# Side-chain requirements for a minibinder against a GIY-YIG domain protein

The site on this GIY-YIG catalytic domain-containing protein from Flavobacteriaceae poses a mixed chemical problem. Charged side chains lie beside aromatic rings, glycines and exposed backbone, so a partner must cover nonpolar surface without leaving polar groups buried and unpaired. The binder is a 65-residue miniprotein. Nothing here has been tested at the bench: all structures and effects on binding are computed predictions.

Target sequence: MTKRKFELTFEGYWRERDSKGLPSYSGIYAVLSYSHDPDKRKVVLHNLLYIGRADNIKERINIHEKWCVWKNLLKAGEELCFCCTPVPKEDRERIAAALIYANQPLINTEYKNKFMFDTTVLNLYGNYGVLKEKTLLEH

Starting binder sequence: MTKLEYLKKVLAKSERDPEYMKHHFPDVSFDGEPGWNSNEINVADSVEERIADLKEAIAELEARQ

Structure prediction before any mutation:
């Protein structure tokens, strides 16, 4: 029984047309929908579509088999964007499970119904999109 | 890590790697409320404007310390 607290700093954002500029580190990425309001020079983040993990985030996203699934969820005027955080391989499954359970991304099917790890605390920093800043999941 | 510390890291990376900011759109929006993110993000279309906005946000956060 191991309670763990994780401090996660997310880098963001990369638009779908900018995916070649994503970092190559290993960790966790979030796929978001957004729209651009040119009158106000603002981007509006709308939905959390998917949370994934990878040994190389840039490589994973650029050849992703779910790309068409993500695109099919966009409303008119929306595009995909990404944010990501480095995570050691040994913590990746637990952190991904916690993020998926807490944030209920539209496309993920795994980890959404039950949290199976010991007590997990997540604190998010940086550009983490529409993810919850603080999460406490108890076993 | 504070928002100020995060934005300083972004600026340092943009200065070290000219290609970084071509593809990266950091959230530099600031409305006086504590917090890291909002659902609305102020972004500039040009790299030069994004860097200028980043520097302005850093200066504002430093002034509030």

Each design applies replacements to the best binder so far, called the working design, and is compared with it.

## The binder's long loop

With H23Y and W36E together, predicted affinity is lower. Binder Tyr23 lies against target Asp18, Lys20 and Gly21 as histidine does, but lacks its hydrogen bond to Asp18. Binder Trp36 covers target Tyr125, Gly126 and Tyr128, whereas glutamate finds no lasting partner. Either loss could contribute.

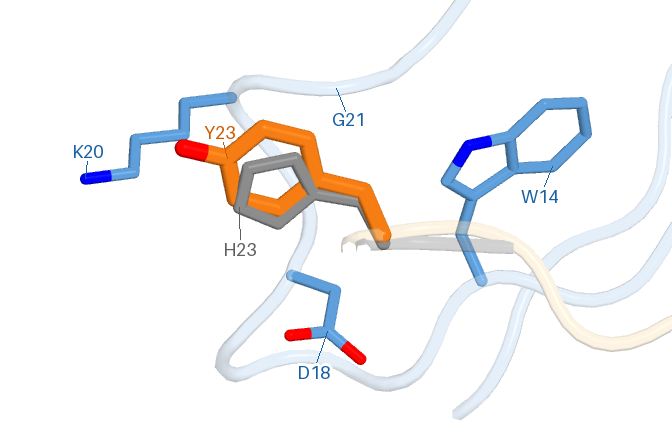
H23Y beside target Trp14, Asp18, Lys20 and Gly21, with the old side chain gray, the new one orange and target residues blue. Throughout, dashed lines are the polar contacts of just the one model drawn; the text follows the consensus of the predictions, so the two can differ.

Combining W36S with E49W gives much lower predicted affinity. Binder Ser36 only grazes target Tyr128 and Glu133, and Trp49, in the binder's second helix, gives up a marginal contact with target Arg41. New contacts from binder Phe25 and Gly35 apparently do not compensate.

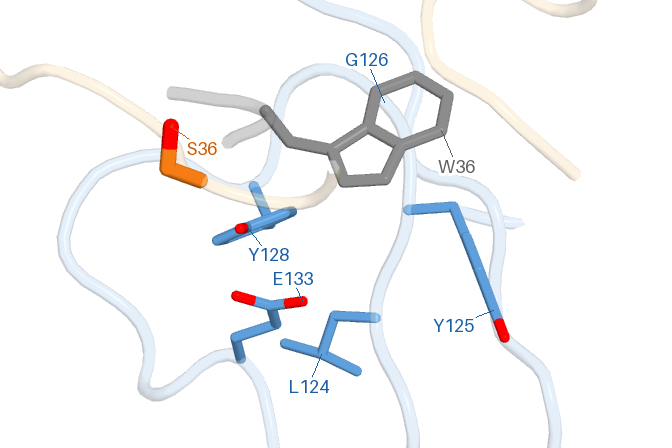
W36S near target Tyr125, Gly126, Tyr128 and Glu133.

For P26Y with W36T, predicted affinity is also much lower. Binder Tyr26 rests on target Gly12, but binder His24 loses its hydrogen bond there, and Thr36 scarcely reaches the target. Every design so far removes Trp36, suggesting that its broad ring is useful in the starting binder, although it is never replaced alone.

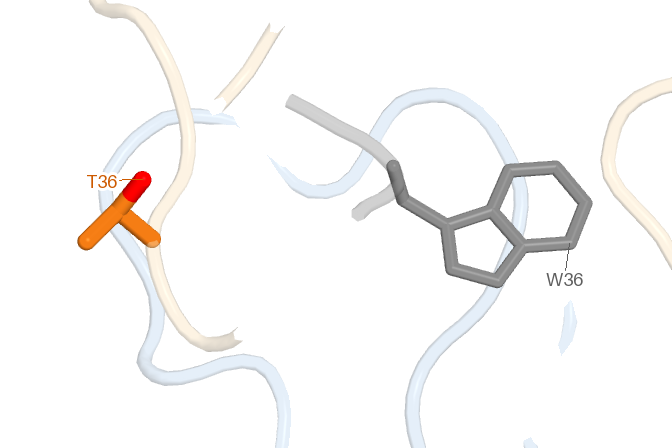
W36T, with the old binder laid onto the new pose and no target residue near enough to draw.

F25W alone lowers predicted affinity. The larger ring reaches beyond target Arg15 to Tyr13, Tyr34, His36 and Val43, and the backbone bond to Tyr13 persists. However, binder Asp27 loses its backbone bond to target Asn127, and the Val43 side chains of the two proteins separate. The added bulk may displace neighboring parts of the binder.

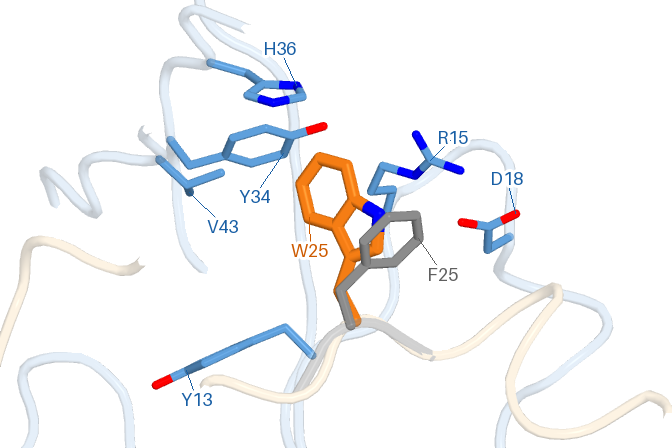
F25W among target Tyr13, Arg15, Tyr34, His36 and Val43.

## The first helix and the adjoining loop

K3R paired with H23Y gives higher predicted affinity, and both enter the working design. In the binder's first helix, Lys3 has no stable partner, while Arg3 hydrogen-bonds to target Asn127 and the Gly126 backbone. Binder Tyr23 again covers target Asp18, Lys20 and Gly21 without a hydrogen bond. The gain comes even though binder Trp36 leaves target Tyr125 and Gly126 and binder Asp27 loses its backbone bond. Arginine's branched, donor-rich tip is a plausible cause, but neither replacement is tested alone.

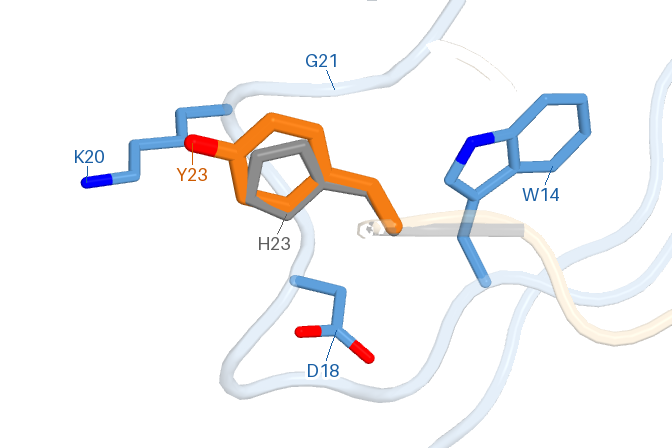
H23Y against target Trp14, Asp18, Lys20 and Gly21.

When Y6Q and K13L are made in the same helix, predicted affinity is much lower. They remove a ring that lies on target Thr9, Gly126 and Asn127, and a salt bridge to target Glu11. The variant cannot be placed reliably, so its new contacts are unknown.

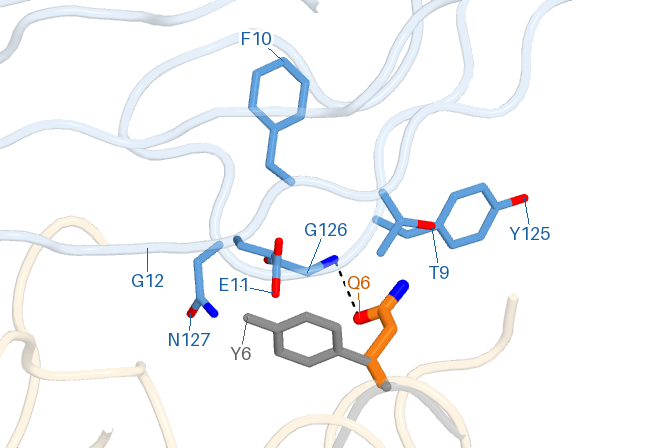
Y6Q near target Thr9, Phe10, Glu11, Gly126 and Asn127.

The replacement H24F lowers predicted affinity sharply. Phenylalanine still sits against target Gly12 and Trp14, but has no ring nitrogen to bond with the Gly12 backbone. Binder Arg3 also loses its bond to target Asn127. A flat ring alone appears insufficient here.

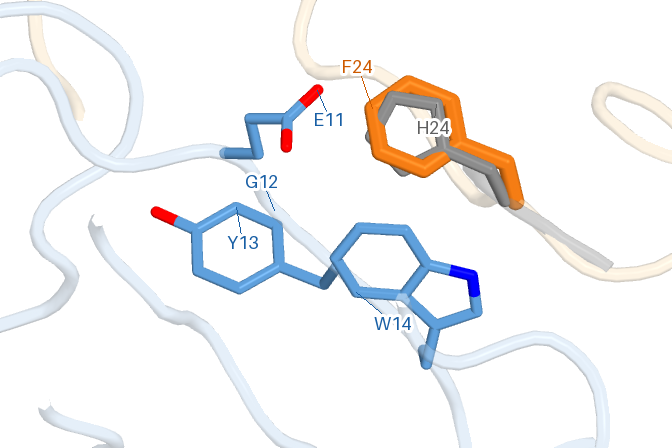
H24F beside target Glu11, Gly12, Tyr13 and Trp14.

With Y23I, predicted affinity is much lower. Isoleucine touches target Trp14, Asp18 and Gly21 but not Lys20, and binder Arg3 loses its hydrogen bonds, although Phe25 and Asp27 gain contacts. A branched side chain may fit this glycine-containing surface less well than a ring.

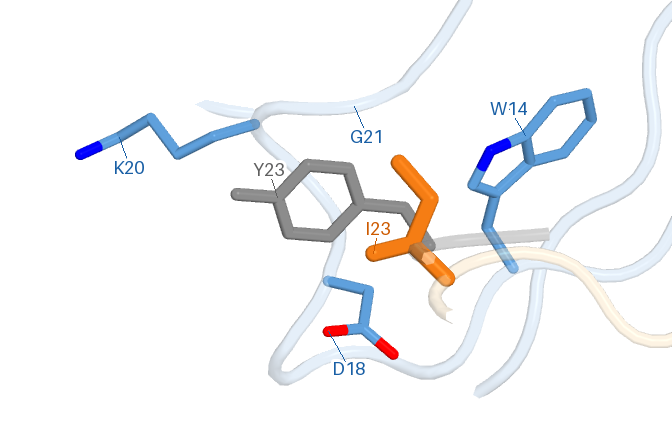
Y23I with target Trp14, Asp18, Lys20 and Gly21.

## Polar positions in the helices and loop

D53Q leaves predicted affinity essentially unchanged and is not carried forward. Asp53, in the binder's second helix, forms a salt bridge with target Arg41, while glutamine makes no persistent contact. The bridge therefore seems to offer little net benefit.

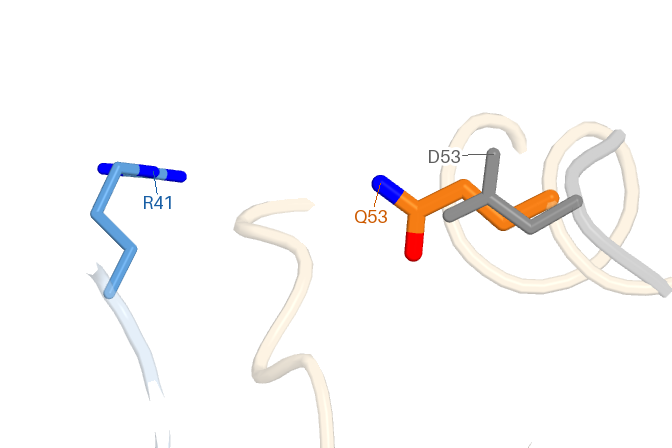
D53Q near target Arg41.

Together, Y23Q and D27E give much lower predicted affinity. Binder Gln23 keeps only the contact with target Gly21, Glu27 merely brushes target Asn127, and binder Arg3 loses its hydrogen bonds. This fits a preference for a ring at position 23, though D27E may share the cost.

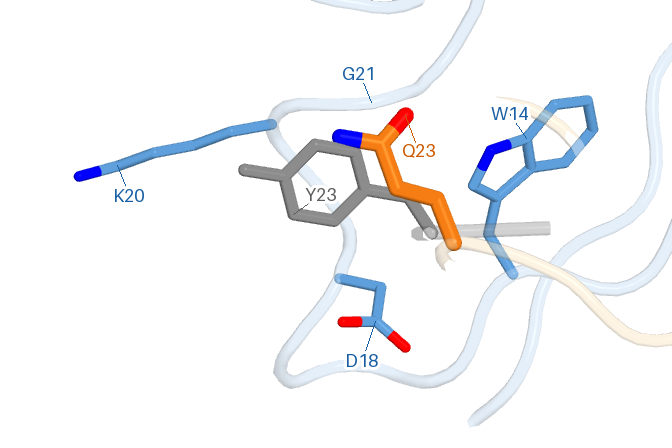
Y23Q beside target Trp14, Asp18, Lys20 and Gly21.

The design carrying K13A and N37I has much lower predicted affinity, with no dependable binding geometry. Alanine cannot form the salt bridge to target Glu11, and isoleucine lacks the amide of binder Asn37, which lies on target Tyr128 and bonds to the Gly129 backbone. Both designs lacking Lys13 lose a reliable pose, which implicates that charge without isolating it.

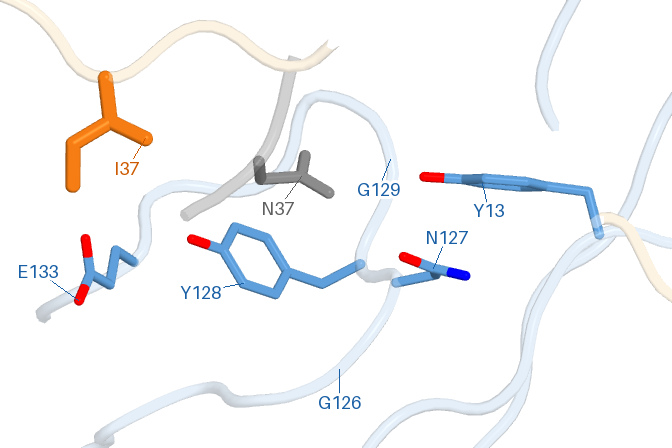
N37I near target Asn127, Tyr128 and Gly129, with the variant laid onto the earlier design's pose.

After Y20R, predicted affinity is far lower. In the binder's loop, Tyr20 hydrogen-bonds to target Glu11. Arginine could in principle pair with that acid, but is modelled near target Lys58, where like charges would repel. Binder Arg3 also loses its bond to target Asn127.

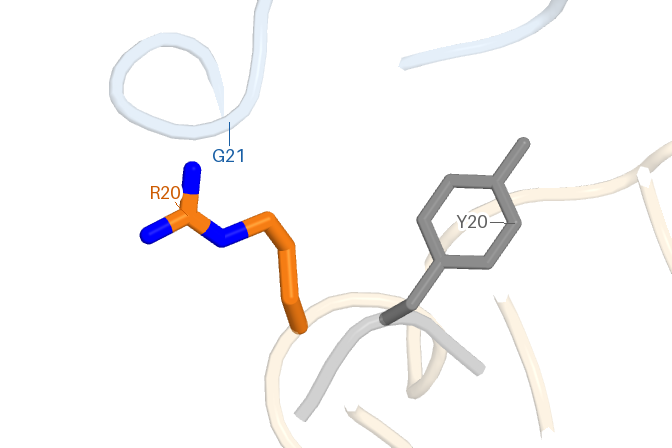
Y20R and target Gly21, with the old binder laid onto the new pose.

K22Y results in much lower predicted affinity. Binder Lys22 has no consistent contact, and tyrosine only skims target Arg15 and Asp18, so local contacts do not explain the result. The effect may be indirect, since binder Met1 leaves target Thr9 and binder Arg3 loses its hydrogen bonds.

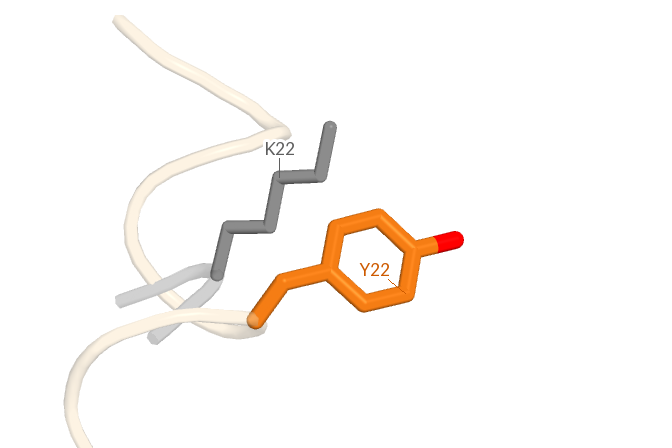
K22Y, with no target residue close enough to be shown.

For H24R with N39L, predicted affinity is much lower, despite added contacts. Binder Arg24 keeps the bond to target Gly12 and adds a salt bridge to Glu11 and a hydrogen bond to Asn127. Binder Leu39 keeps its backbone bond to target Leu45 and nestles against Leu45 and Val130. Binder Arg3 loses its hydrogen bonds, perhaps because the arginines compete near target Asn127.

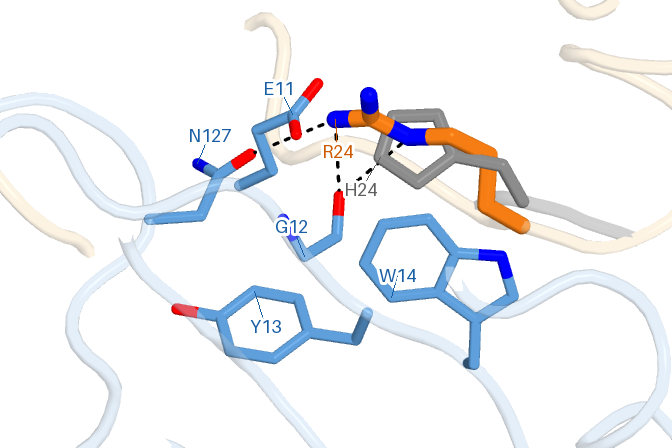
H24R among target Glu11, Gly12, Trp14 and Asn127.

## The second helix and the approach to the strand

D53S gives higher predicted affinity and joins the working design. Serine gives up the salt bridge to target Arg41 without finding another partner, while binder Asp27 regains its backbone bond to target Asn127. Glutamine also removes the bridge but brings no gain, so charge removal alone is not the explanation. The smaller side chain may let the binder settle differently.

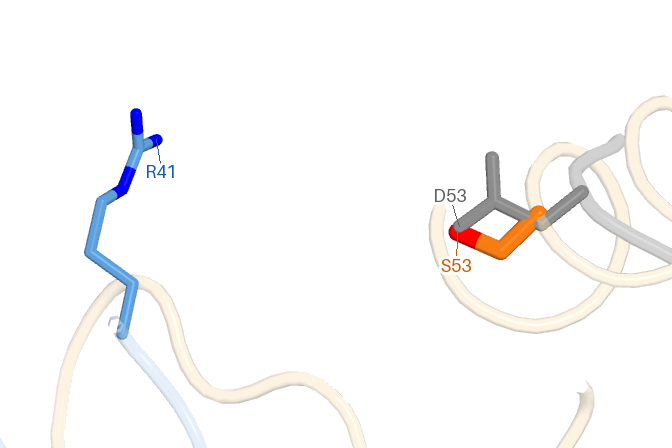
D53S near target Arg41.

With S38R and N39Y, predicted affinity is higher, and both are carried forward. Beforehand, binder Ser38 bonds to target His36 and the Arg41 backbone and touches Lys42, while binder Asn39 by now only grazes target Arg41. Afterwards, Arg38 lies along target Tyr128 and bonds to the Leu131 backbone, and Tyr39 pairs backbones with target Leu45 and covers Val130. These larger side chains appear to seat the loop on a different patch, though their contributions cannot be separated.

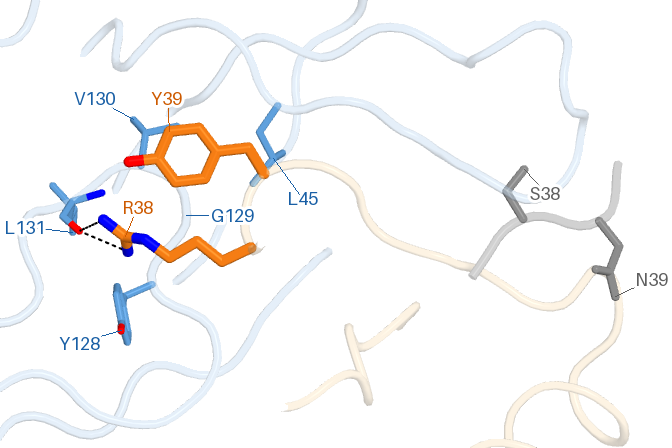
S38R and N39Y near target Leu45, Tyr128, Val130 and Leu131, with the old binder laid onto the new pose.

## Backbone pairing in the loop and around the strand

F25L combined with D45N lowers predicted affinity greatly and leaves the binder's placement uncertain. The pair removes a ring lying against target Arg15 and an acid that forms a salt bridge with target Arg41. Arginine interacts well with both kinds of group, so either loss could matter.

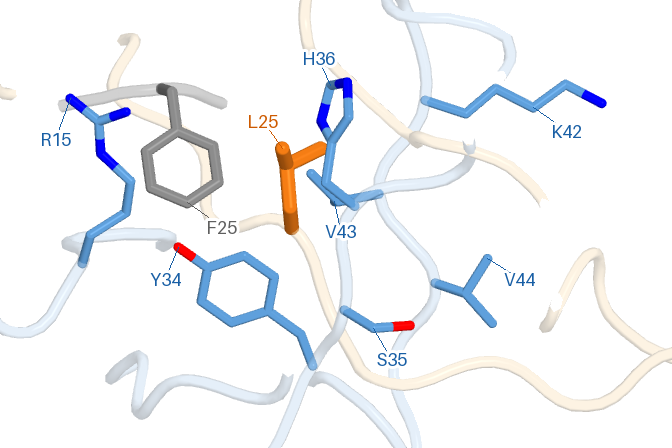
F25L near target Arg15, Tyr34, His36 and Val43, with the variant laid onto the earlier design's pose.

In the design with H24Y and N42I, predicted affinity is much lower. Binder Tyr24 retains histidine's contacts and also touches target Glu11, while position 42 of the binder's strand stays peripheral. Elsewhere, binder Arg38 and Tyr39 lose their bonds to the target backbone, and binder Tyr20 leaves target Trp14. The longer ring may shift the binder out of register.

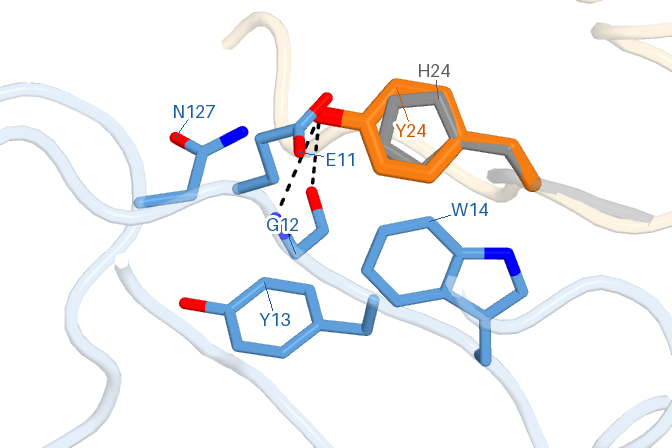
H24Y beside target Glu11, Gly12, Tyr13, Trp14 and Asn127.

H24R with V43P yields much lower predicted affinity and no trustworthy pose. Binder Val43 touches target Val43 and pairs backbones with target Arg41. Proline, rigid and without an amide hydrogen, could disrupt that pairing, but the loss of binder His24 beside target Gly12 may matter as well.

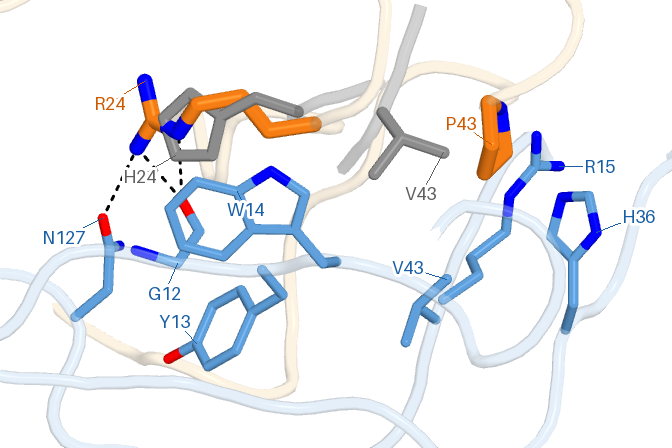
H24R and V43P with target Gly12, Tyr13, Trp14, Arg15 and Val43.

## What the target wants from a binder

The best design carries K3R, H23Y, S38R, N39Y and D53S. Its predicted affinity is much higher than that of the starting binder, and its interface is modelled with confidence.

Final binder sequence: MTRLEYLKKVLAKSERDPEYMKYHFPDVSFDGEPGWNRYEINVADSVEERIASLKEAIAELEARQ

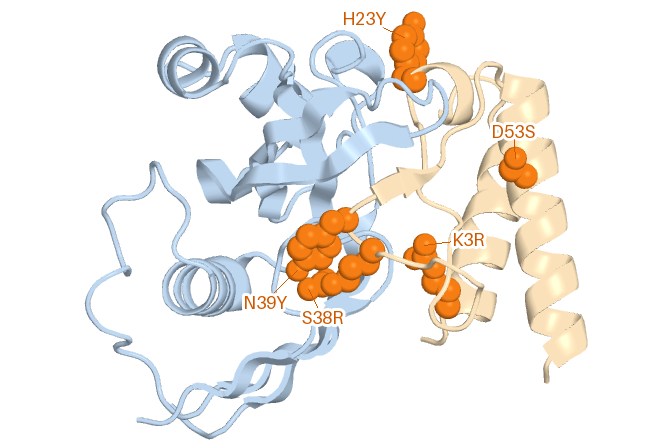
The final complex, with the target pale blue, the binder pale orange and side chains that differ from the start as orange spheres.

The predictions favor hydrogen bonds to exposed target backbone, supported by closely fitted rings. In the binder's loop, they favor a compact polar histidine at 24 against target Gly12, phenylalanine at 25 against target Arg15, tyrosine at 23 over target Asp18, Lys20 and Gly21, and tyrosine at 20 bonded to target Glu11. Binder Ile41 and Val43 supply backbone pairing and nonpolar contact along target Arg41 to Leu45. At position 53, serine is preferred to a salt-bridging aspartate.

Evidence from paired replacements is less specific. It favors binder Arg3 and Tyr6 at target Gly126 and Asn127, binder Arg38 and Tyr39 along target Tyr128 to Leu131, and complementary charges at binder Lys13 and Asp45. Binder Trp36 appears useful early, but is not among the main final contacts.

The predictions disfavor substitutes for His24, nonaromatic residues at 23, arginine at 20, tyrosine at 22 and tryptophan at 25. Extra local contacts are a poor guide when they come at the expense of hydrogen bonds elsewhere in the interface.